Designing a minibinder against the ribosomal silencing factor RsfS

The target is the ribosomal silencing factor RsfS from Alphaproteobacteria.

Target sequence: MRKNNRIEKLLKEILEELSDLKAENVVKIDIKNRSALGDYIIVASGTSSRHINAIASKIIKKNKTNIISVEGLKSTEWVILDFGDIILNLFKPEIRSYYSLEKIWESGVEDEKINFA

Starting minibinder, 94 residues: NEEDKEFKEKMKFFDKLLKFFKDGKIKDEEDYDEIVDEMGFDVLSEEELEILKELVENPDDEELIEELAKDPLIRLFIRRLVKFIKEIIEKENQ

Predicted complex (target, then binder):
């Protein structure tokens, strides 16, 4: 119960930071009981390498104590920020379409799309 | 597409291997080698299987990790596996 509250609070904070940084097409995927990676995967797009780098850099700076590892910063085509139970994936749109990461964990539960007005 | 299929198969292999570690099904190097061979036979090349086994002896070798995985998500799986591999090494040295 309290472990779930901590994860949900962190998830909310990450989603708010993505909104503030104008990440596009943010999708949250519940992977509890589907993957050994953790509880949630977030998939989001940046509009350019510069935008993706800015999103990643600011989220890393604000979340130093919660981030375990980072992958993909050199190319900025697919950047991963590993929060342990939450895995944030930042993509260029064409790379996102190629991998279709959202489809890997298909199984009868609708993925939640997050829209920022 | 063939590359997308290979990526997904490798991801499922590493996810399952990571689950075996988290469930306590891999307790020593012999368990690891046997499970890697049995699960990886149809998914990884012989070279990739050898690198994955070599990580037990060289868990901090970044070149091995990069040779094994070009995709950021596969590298993330491997880094998490290395954490468990180090625990096996520490236990065997006690």
């Amino acid at each position: 119960m309290r472990k779930n509250n901590r994860i949900e609070k962190l998830l909310k904070e990450i989603l708010e930071e993505l909104s503030d940084l104008k990440a596009e097409n943010v999708v949250k995927i519940d992977i509890k009981n589907r993957s050994a990676l953790g509880d949630y995967i977030i998939v989001a797009s940046g509009t350019s390498s510069r935008h993706i780098n800015a999103i990643a850099s600011k989220i890393i700076k604000k979340n130093k104590t919660n981030i375990i590892s980072v992958e993909g910063l050199k190319s900025t085509e697919w950047v991963i920020l590993d929060f342990g139970d939450i895995i944030l994936n930042l993509f260029k749109p064409e790379i996102r379409s190629y991998y279709s990461l959202e489809k890997i964990w298909e199984s009868g539960v609708e993925d939640e799309k997050i829209n920022f007005a | 597409n063939e590359e997308d299929k290979e990526f997904k198969e490798k991801m499922k292999f590493f996810d399952k291997l990571l689950k075996f570690f988290k469930d306590g099904k891999i307790k020593d190097e012999e368990d690891y080698d046997e499970i890697v061979d049995e699960m990886g036979f149809d998914v990884l090349s012989e070279e990739e299987l050898e690198i994955l086994k070599e990580l037990v002896e060289n868990p901090d070798d970044e070149e091995l990790i990069e040779e094994l995985a070009k995709d950021p998500l596969i590298r993330l799986f491997i880094r998490r596996l290395v954490k468990f591999i180090k625990e096996i090494i520490e236990k065997e040295n006690q």

All structures and binding effects here are computed rather than measured, and may be mistaken.

Round 1 makes F77Y+R80K in helix 5 of the starting binder, our first baseline. Phe77 rests on target Leu37, while Arg80 forms a salt bridge with target Asp82 and hydrogen bonds to the target backbone at Leu37 and Gly84. For this variant, predicted association is favored over the baseline. Tyr77 stays on Leu37, and Lys80 keeps the salt bridge while lying against Leu37, although binder Glu3 loses its hydrogen bond to target Tyr98. Better packing around Leu37 may explain the gain, but neither substitution can be credited alone. Both enter the new baseline.

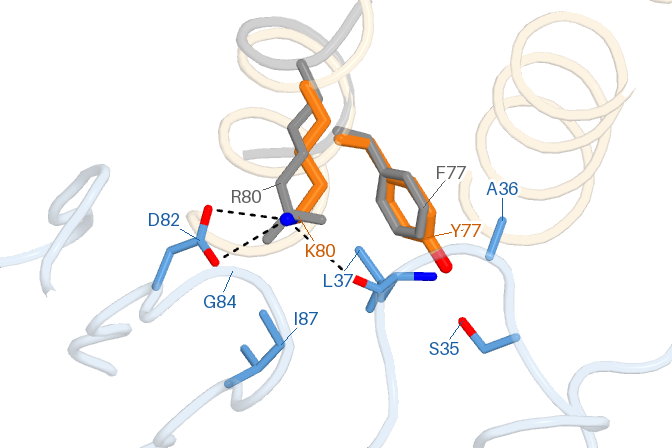
F77Y+R80K near target Leu37, Asp82 and Gly84, with old side chains gray, new ones orange and target residues blue. Dashes in these pictures mark polar contacts in a single prediction; a bond that most other predictions lack is treated as absent in the text.

Round 2 tries M11E+K16L in helix 1. Met11 touches target Trp105, and Lys16 has no lasting target contact. The modelled interaction is weaker than in the baseline. The binder shifts, Glu11 meets target Ile104, and binder Phe7 leaves target Trp78, Tyr99 and Leu101 for Ile104. Leu16 stays off the interface, so a plausible cause is the charge placed against a nonpolar surface.

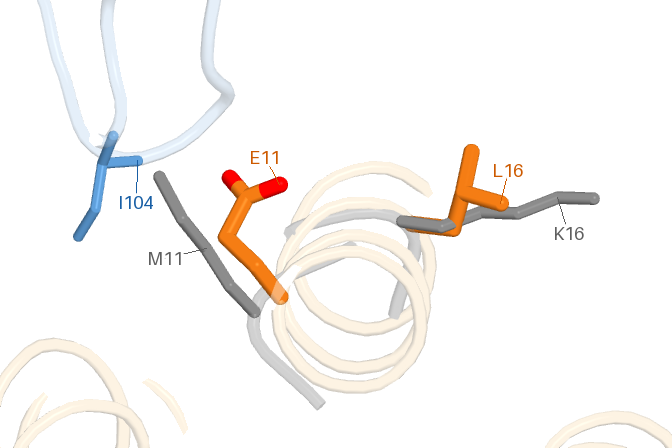
M11E+K16L with target Ile104, the old binder laid onto the new pose.

Round 3 tests D4E+R79K. Asp4 in helix 1 grazes target Tyr98, and Arg79 in helix 5 forms a salt bridge with target Glu71. The variant is expected to bind about as well as the baseline, which stays. Glu4 brushes target Tyr98 and Tyr99, and Lys79 keeps the bridge, probably because charge matters more here than exact shape.

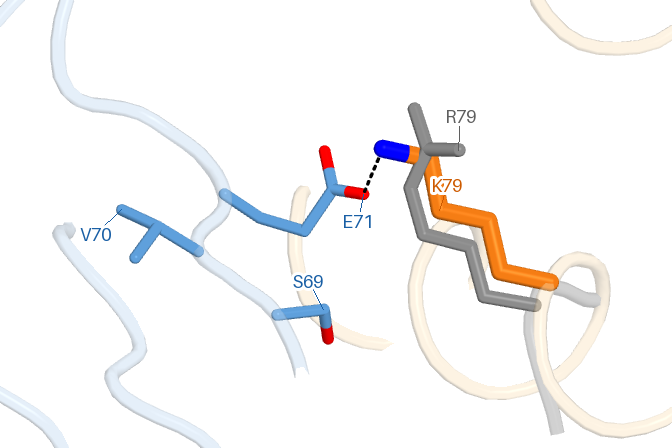
R79K beside target Ser69, Val70 and Glu71.

Round 4 introduces K8L+P72R. Lys8 in helix 1 lies against target Ile104, and Pro72 in helix 5 against target Glu71, Trp78 and Ile80. Predicted association is strongly disfavored relative to the baseline. Arg72 keeps those partners and adds a hydrogen bond to the Trp78 backbone, but Leu8 leaves Ile104, and binder Phe7 loses target Trp78, Tyr99 and Leu101. New hydrogen bonding apparently cannot repay the lost packing of helix 1.

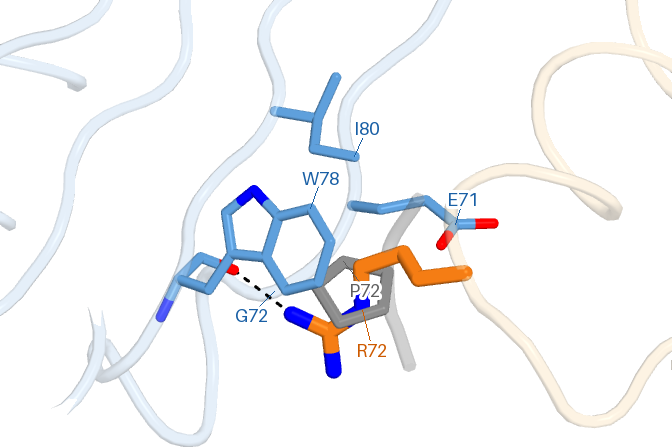
P72R beside target Glu71, Trp78 and Ile80.

Round 5 makes K16I+P72V, changing the noncontacting Lys16 and the same proline on target Glu71, Trp78 and Ile80. The computed interaction is about as strong as in the baseline, which is retained. Ile16 makes no steady contact, and Val72 keeps the proline's partners, suggesting that another compact nonpolar residue can fill this space.

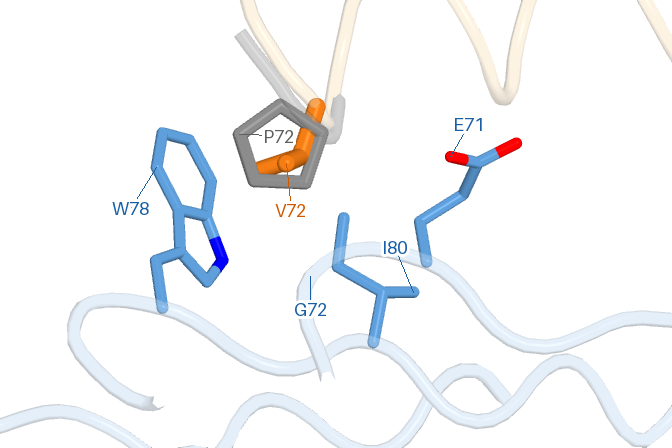
P72V beside target Glu71, Trp78 and Ile80.

Round 6 tries M11V+R75A. Met11 touches target Trp105, and Arg75 in helix 5 forms a salt bridge with target Glu71. The variant is predicted to bind about as well as the baseline and is not adopted. Val11 contacts target Ile104 instead, and Ala75 still touches Glu71. The lost bridge seems dispensable, perhaps because binder Arg79 pairs with the same glutamate.

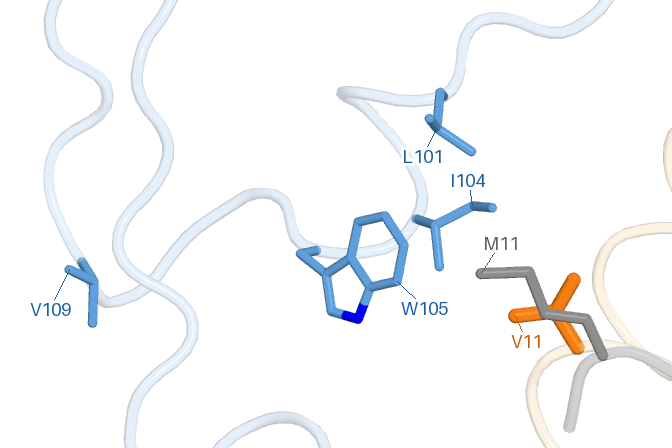
M11V among target Leu101, Ile104 and Trp105.

Round 7 tests L52Y+L76V. Leu52 in helix 3 has no regular target partner, while Leu76 in helix 5 touches target Leu37, Asp82 and Ile87. Predicted association is on par with the baseline, so nothing is carried forward. Tyr52 stays out of contact, and Val76 sits on target Ile80 and Asp82. The shorter side chain appears to trade one nonpolar contact for another at little cost.

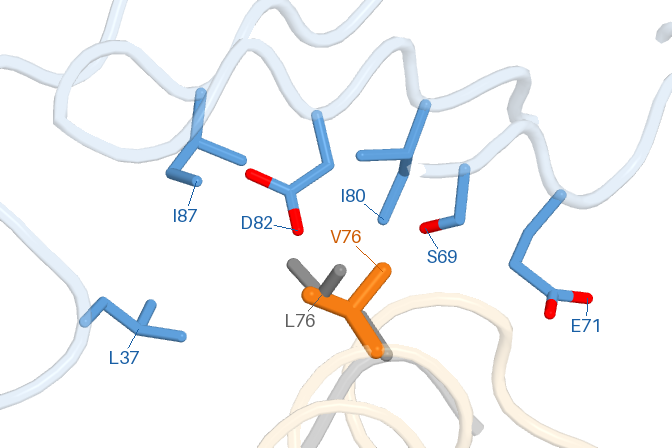
L76V among target Leu37, Ile80, Asp82 and Ile87.

Round 8 makes M11F+D15A in helix 1. Met11 touches target Trp105, while Asp15 hydrogen bonds to target Ser35 and the backbone of Ala36. The modelled interaction is far weaker than in the baseline. Both new residues meet target Glu110 instead, with Phe11 also reaching Ile114. Binder Phe7 loses target Trp78 and Leu101, and binder Lys8 loses target Ile104. An alanine side chain cannot hydrogen bond and phenylalanine is bulky, so either could unseat the helix.

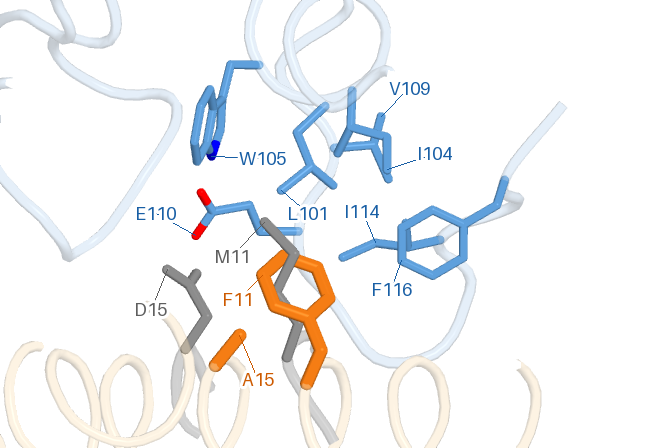
M11F+D15A near target Ile104, Trp105, Glu110 and Ile114.

Round 9 introduces D15N+Y77F. Asp15 bonds to target Ser35 and Ala36, and Tyr77 rests on target Leu37. The variant is expected to bind less tightly than the baseline. Asn15 and Phe77 preserve those contacts, and although binder Pro72 loses target Glu71, the contacts offer little explanation. The missing charge or the missing hydroxyl could be responsible.

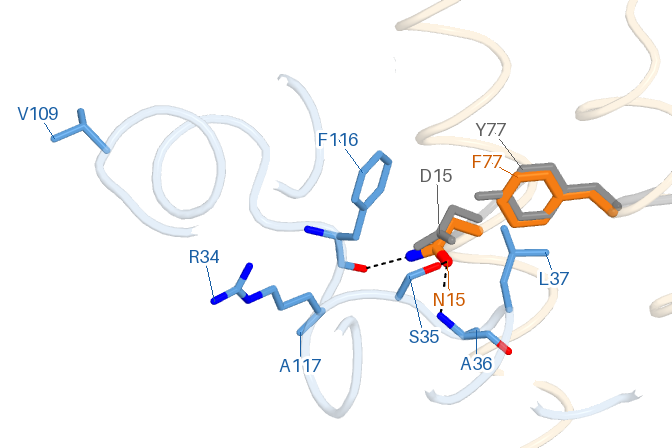
D15N+Y77F beside target Ser35, Ala36 and Leu37.

Round 10 tries D15Y+K22Y in helix 1. Both original residues hydrogen bond to the backbone of target Ala36, and Asp15 also to Ser35. Predicted association is heavily disfavored relative to the baseline. No reliable bound arrangement emerges, so new contacts cannot be read. Aromatic rings may be too large to reproduce the polar grip on this target loop.

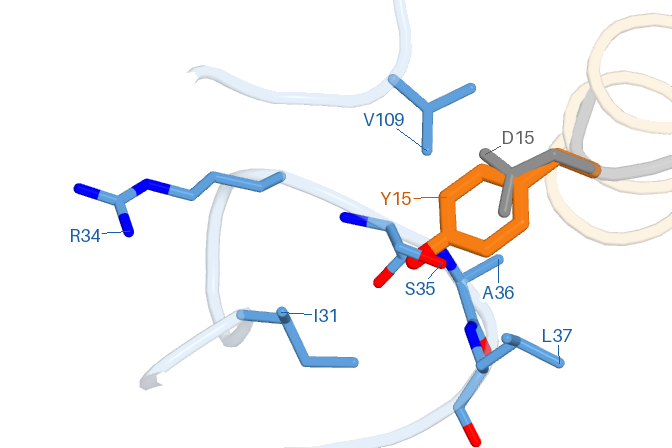
D15Y near target Ser35, Ala36 and Leu37, with the variant laid onto the earlier pose.

Round 11 tests F7R+Y77V. Phe7 in helix 1 nestles against target Trp78, Tyr99 and Leu101, and Tyr77 against target Leu37. The computed interaction is weaker than in the baseline. Val77 retains Leu37. Arg7 touches Tyr99 and hydrogen bonds to the target backbone at Tyr98 and Tyr99, but gives up Trp78 and Leu101. This patch probably prefers a nonpolar ring, though shrinking residue 77 may also cost something.

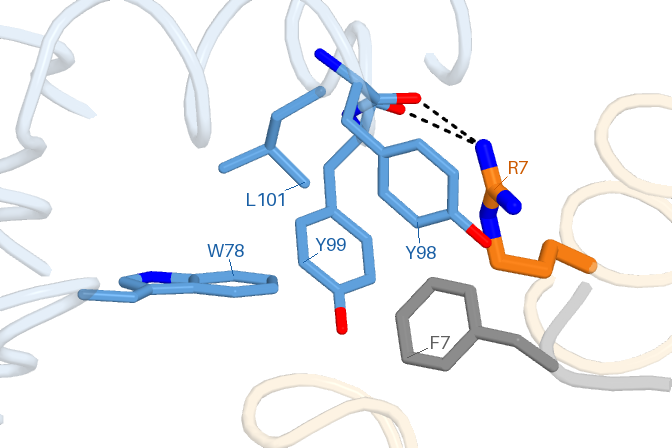
F7R among target Trp78, Tyr98, Tyr99 and Leu101.

Round 12 makes D71E+L76V. Binder Asp71, in the loop before helix 5, hydrogen bonds to target Tyr99, and Leu76 touches target Leu37, Asp82 and Ile87. The variant is predicted to bind more tightly than the baseline. The binder's new Glu71 lies against target Trp78 and Tyr99, while Val76 contacts the target's Glu71, Ile80 and Asp82. Glutamate's extra methylene may improve packing on the rings. The even result with L76V in round 7 fits that idea, but the substitutions could also work together. Both join the baseline.

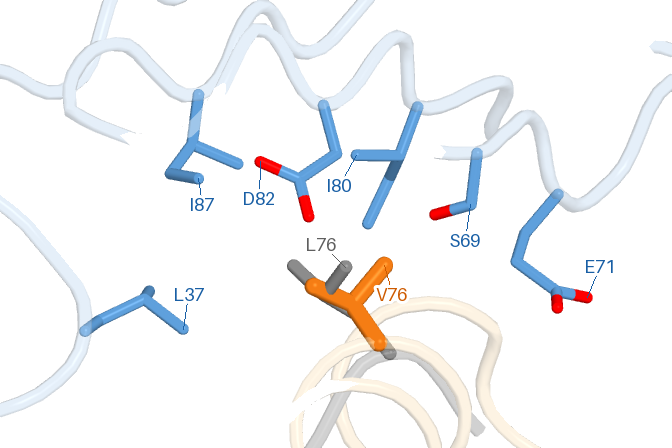
L76V with target Glu71, Ile80 and Asp82.

Round 13 introduces D15F+K80F. Asp15 holds target Ser35 and Ala36. Lys80 touches target Leu37, pairs with Asp82 and, in this baseline, hydrogen bonds to the Gly84 backbone. Predicted association is strongly disfavored relative to the baseline. The binder cannot be placed with confidence, plausibly because phenylalanine supplies neither charge nor side-chain hydrogen bonds at either site.

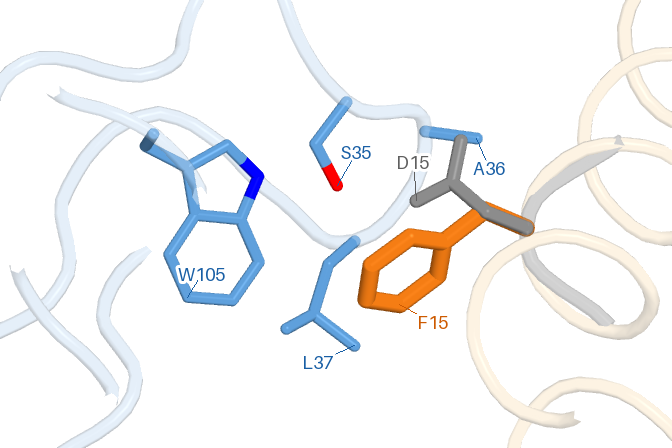
D15F near target Ser35, Ala36 and Trp105, with the variant laid onto the earlier pose.

Round 14 applies M11V+R75A to the current baseline, where Met11 touches target Ile104 and Trp105 and Arg75 pairs with target Glu71. The modelled interaction is about as strong as in the baseline, which stands. Val11 keeps Ile104 and Ala75 still touches Glu71. As in round 6, a smaller nonpolar residue seems sufficient at each position.

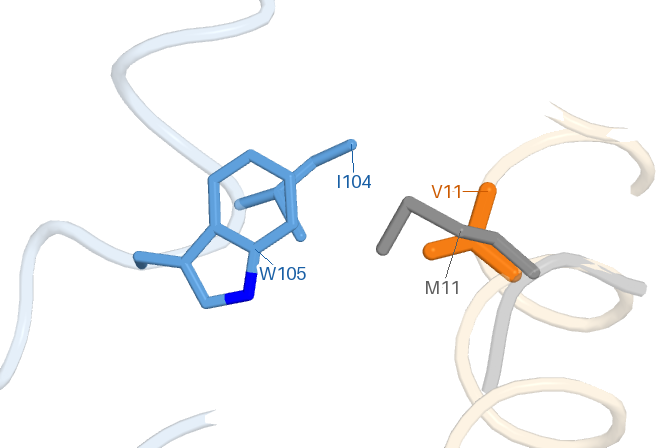
M11V beside target Ile104 and Trp105.

Round 15 tries D15E+R75A. Asp15 bonds to target Ser35 and Ala36, and Arg75 bridges to target Glu71. The variant is expected to bind about as well as the baseline and is not kept. Ala75 again touches without bridging, and Glu15 preserves the hydrogen bonds to Ser35 and Ala36. The target loop apparently accepts a longer side chain if the carboxylate remains.

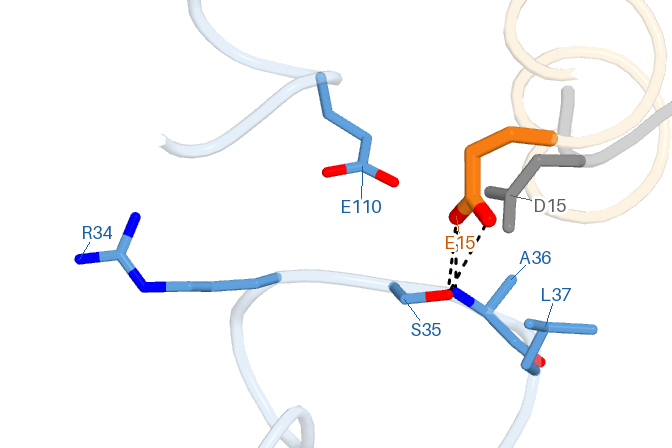
D15E beside target Arg34, Ser35 and Ala36.

Round 16 tests P72V+V76M. Pro72 and Val76 both touch target Glu71 and Ile80, with the proline also on Trp78 and the valine on Asp82. Computed association is greatly disfavored relative to the baseline. There is no trustworthy pose to inspect. Since Val72 is tolerated in round 5, suspicion falls on the long, flexible methionine or on the combination, though the baseline has changed since then.

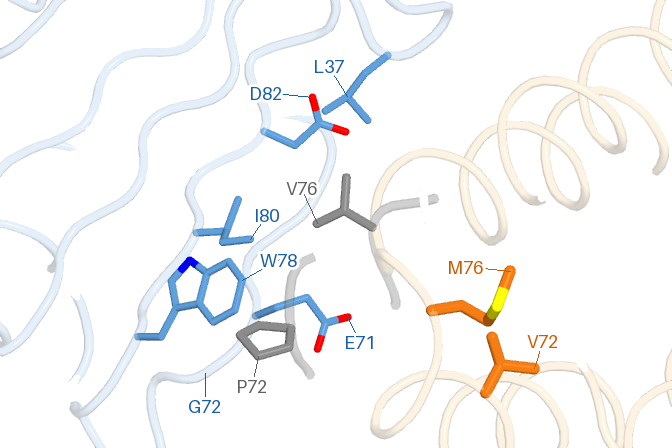
P72V+V76M near target Trp78, Ile80 and Asp82, with the variant laid onto the earlier pose.

Round 17 makes L18P+L73G. Leu18 in helix 1 rests on target Ala36, and Leu73 in helix 5 on target Trp78 and Ile80. The predicted interaction is much weaker than in the baseline. Pro18 loses steady contact, and Gly73 only skims its partners. Besides removing nonpolar surface, proline and glycine tend to destabilize helices, so both packing and folding may suffer.

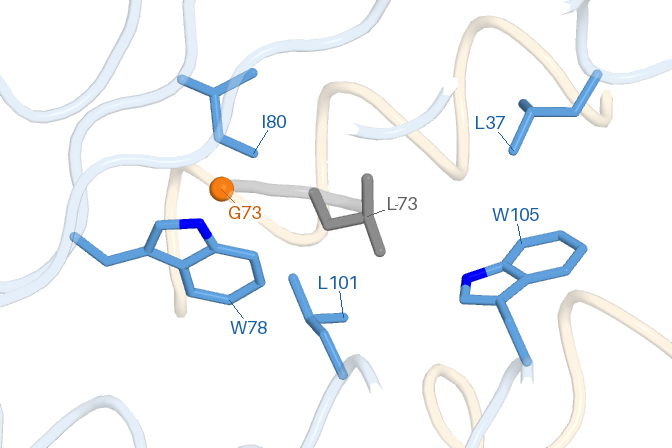
L73G near target Trp78, Ile80 and Trp105.

Round 18 introduces D15L+V76R. Asp15 bonds to target Ser35 and Ala36, and Val76 sits among target Glu71, Ile80 and Asp82. The variant is expected to bind far less tightly than the baseline. Its placement on the target is uncertain. Leucine cannot make the aspartate's hydrogen bonds, and arginine may be too large for its site despite the acidic neighbors.

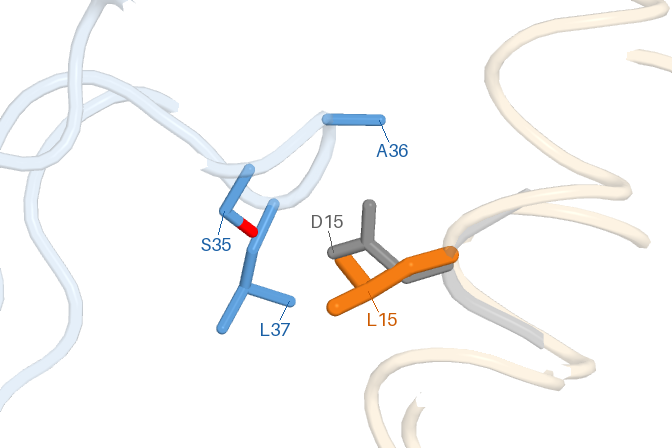
D15L near target Ser35, Ala36 and Leu37, with the variant laid onto the earlier pose.

The best design overall comes from round 12 and carries D71E+L76V+F77Y+R80K. It is predicted to bind better than the starting design, with a confidently modelled interface.

Final sequence: NEEDKEFKEKMKFFDKLLKFFKDGKIKDEEDYDEIVDEMGFDVLSEEELEILKELVENPDDEELIEELAKEPLIRVYIRKLVKFIKEIIEKENQ

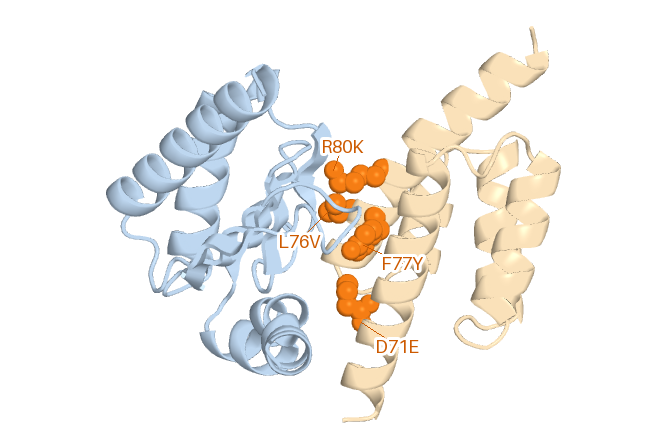
The whole final complex, with the target pale blue, the binder pale orange and the side chains changed from the start as orange spheres.

The predictions favor a binder that covers the target's nonpolar patches with helices 1 and 5 and secures them with polar contacts. On helix 1, that means an aromatic Phe7 against target Trp78 and Tyr99, Lys8 and a modest nonpolar residue at 11 against target Ile104, and Leu18 and Lys22 at target Ala36. Position 15 appears to want a carboxylate for the target's Ser35 and Ala36. Only the glutamate variant holds level with aspartate, although every change there comes with a second substitution.

In and beside helix 5, the favored pattern is glutamate at 71 against the target's aromatic rings, a compact residue at 72, leucine at 73, and valine or leucine at 76. Tyr77 covers target Leu37, and positive charges at 79 and 80 pair with target Glu71 and Asp82, while the charge at 75 seems optional. The predictions argue against charge at 7, charge or a bulky ring at 11, uncharged residues at 15, long side chains at 72 or 76, and helix-breaking residues in place of Leu18 and Leu73.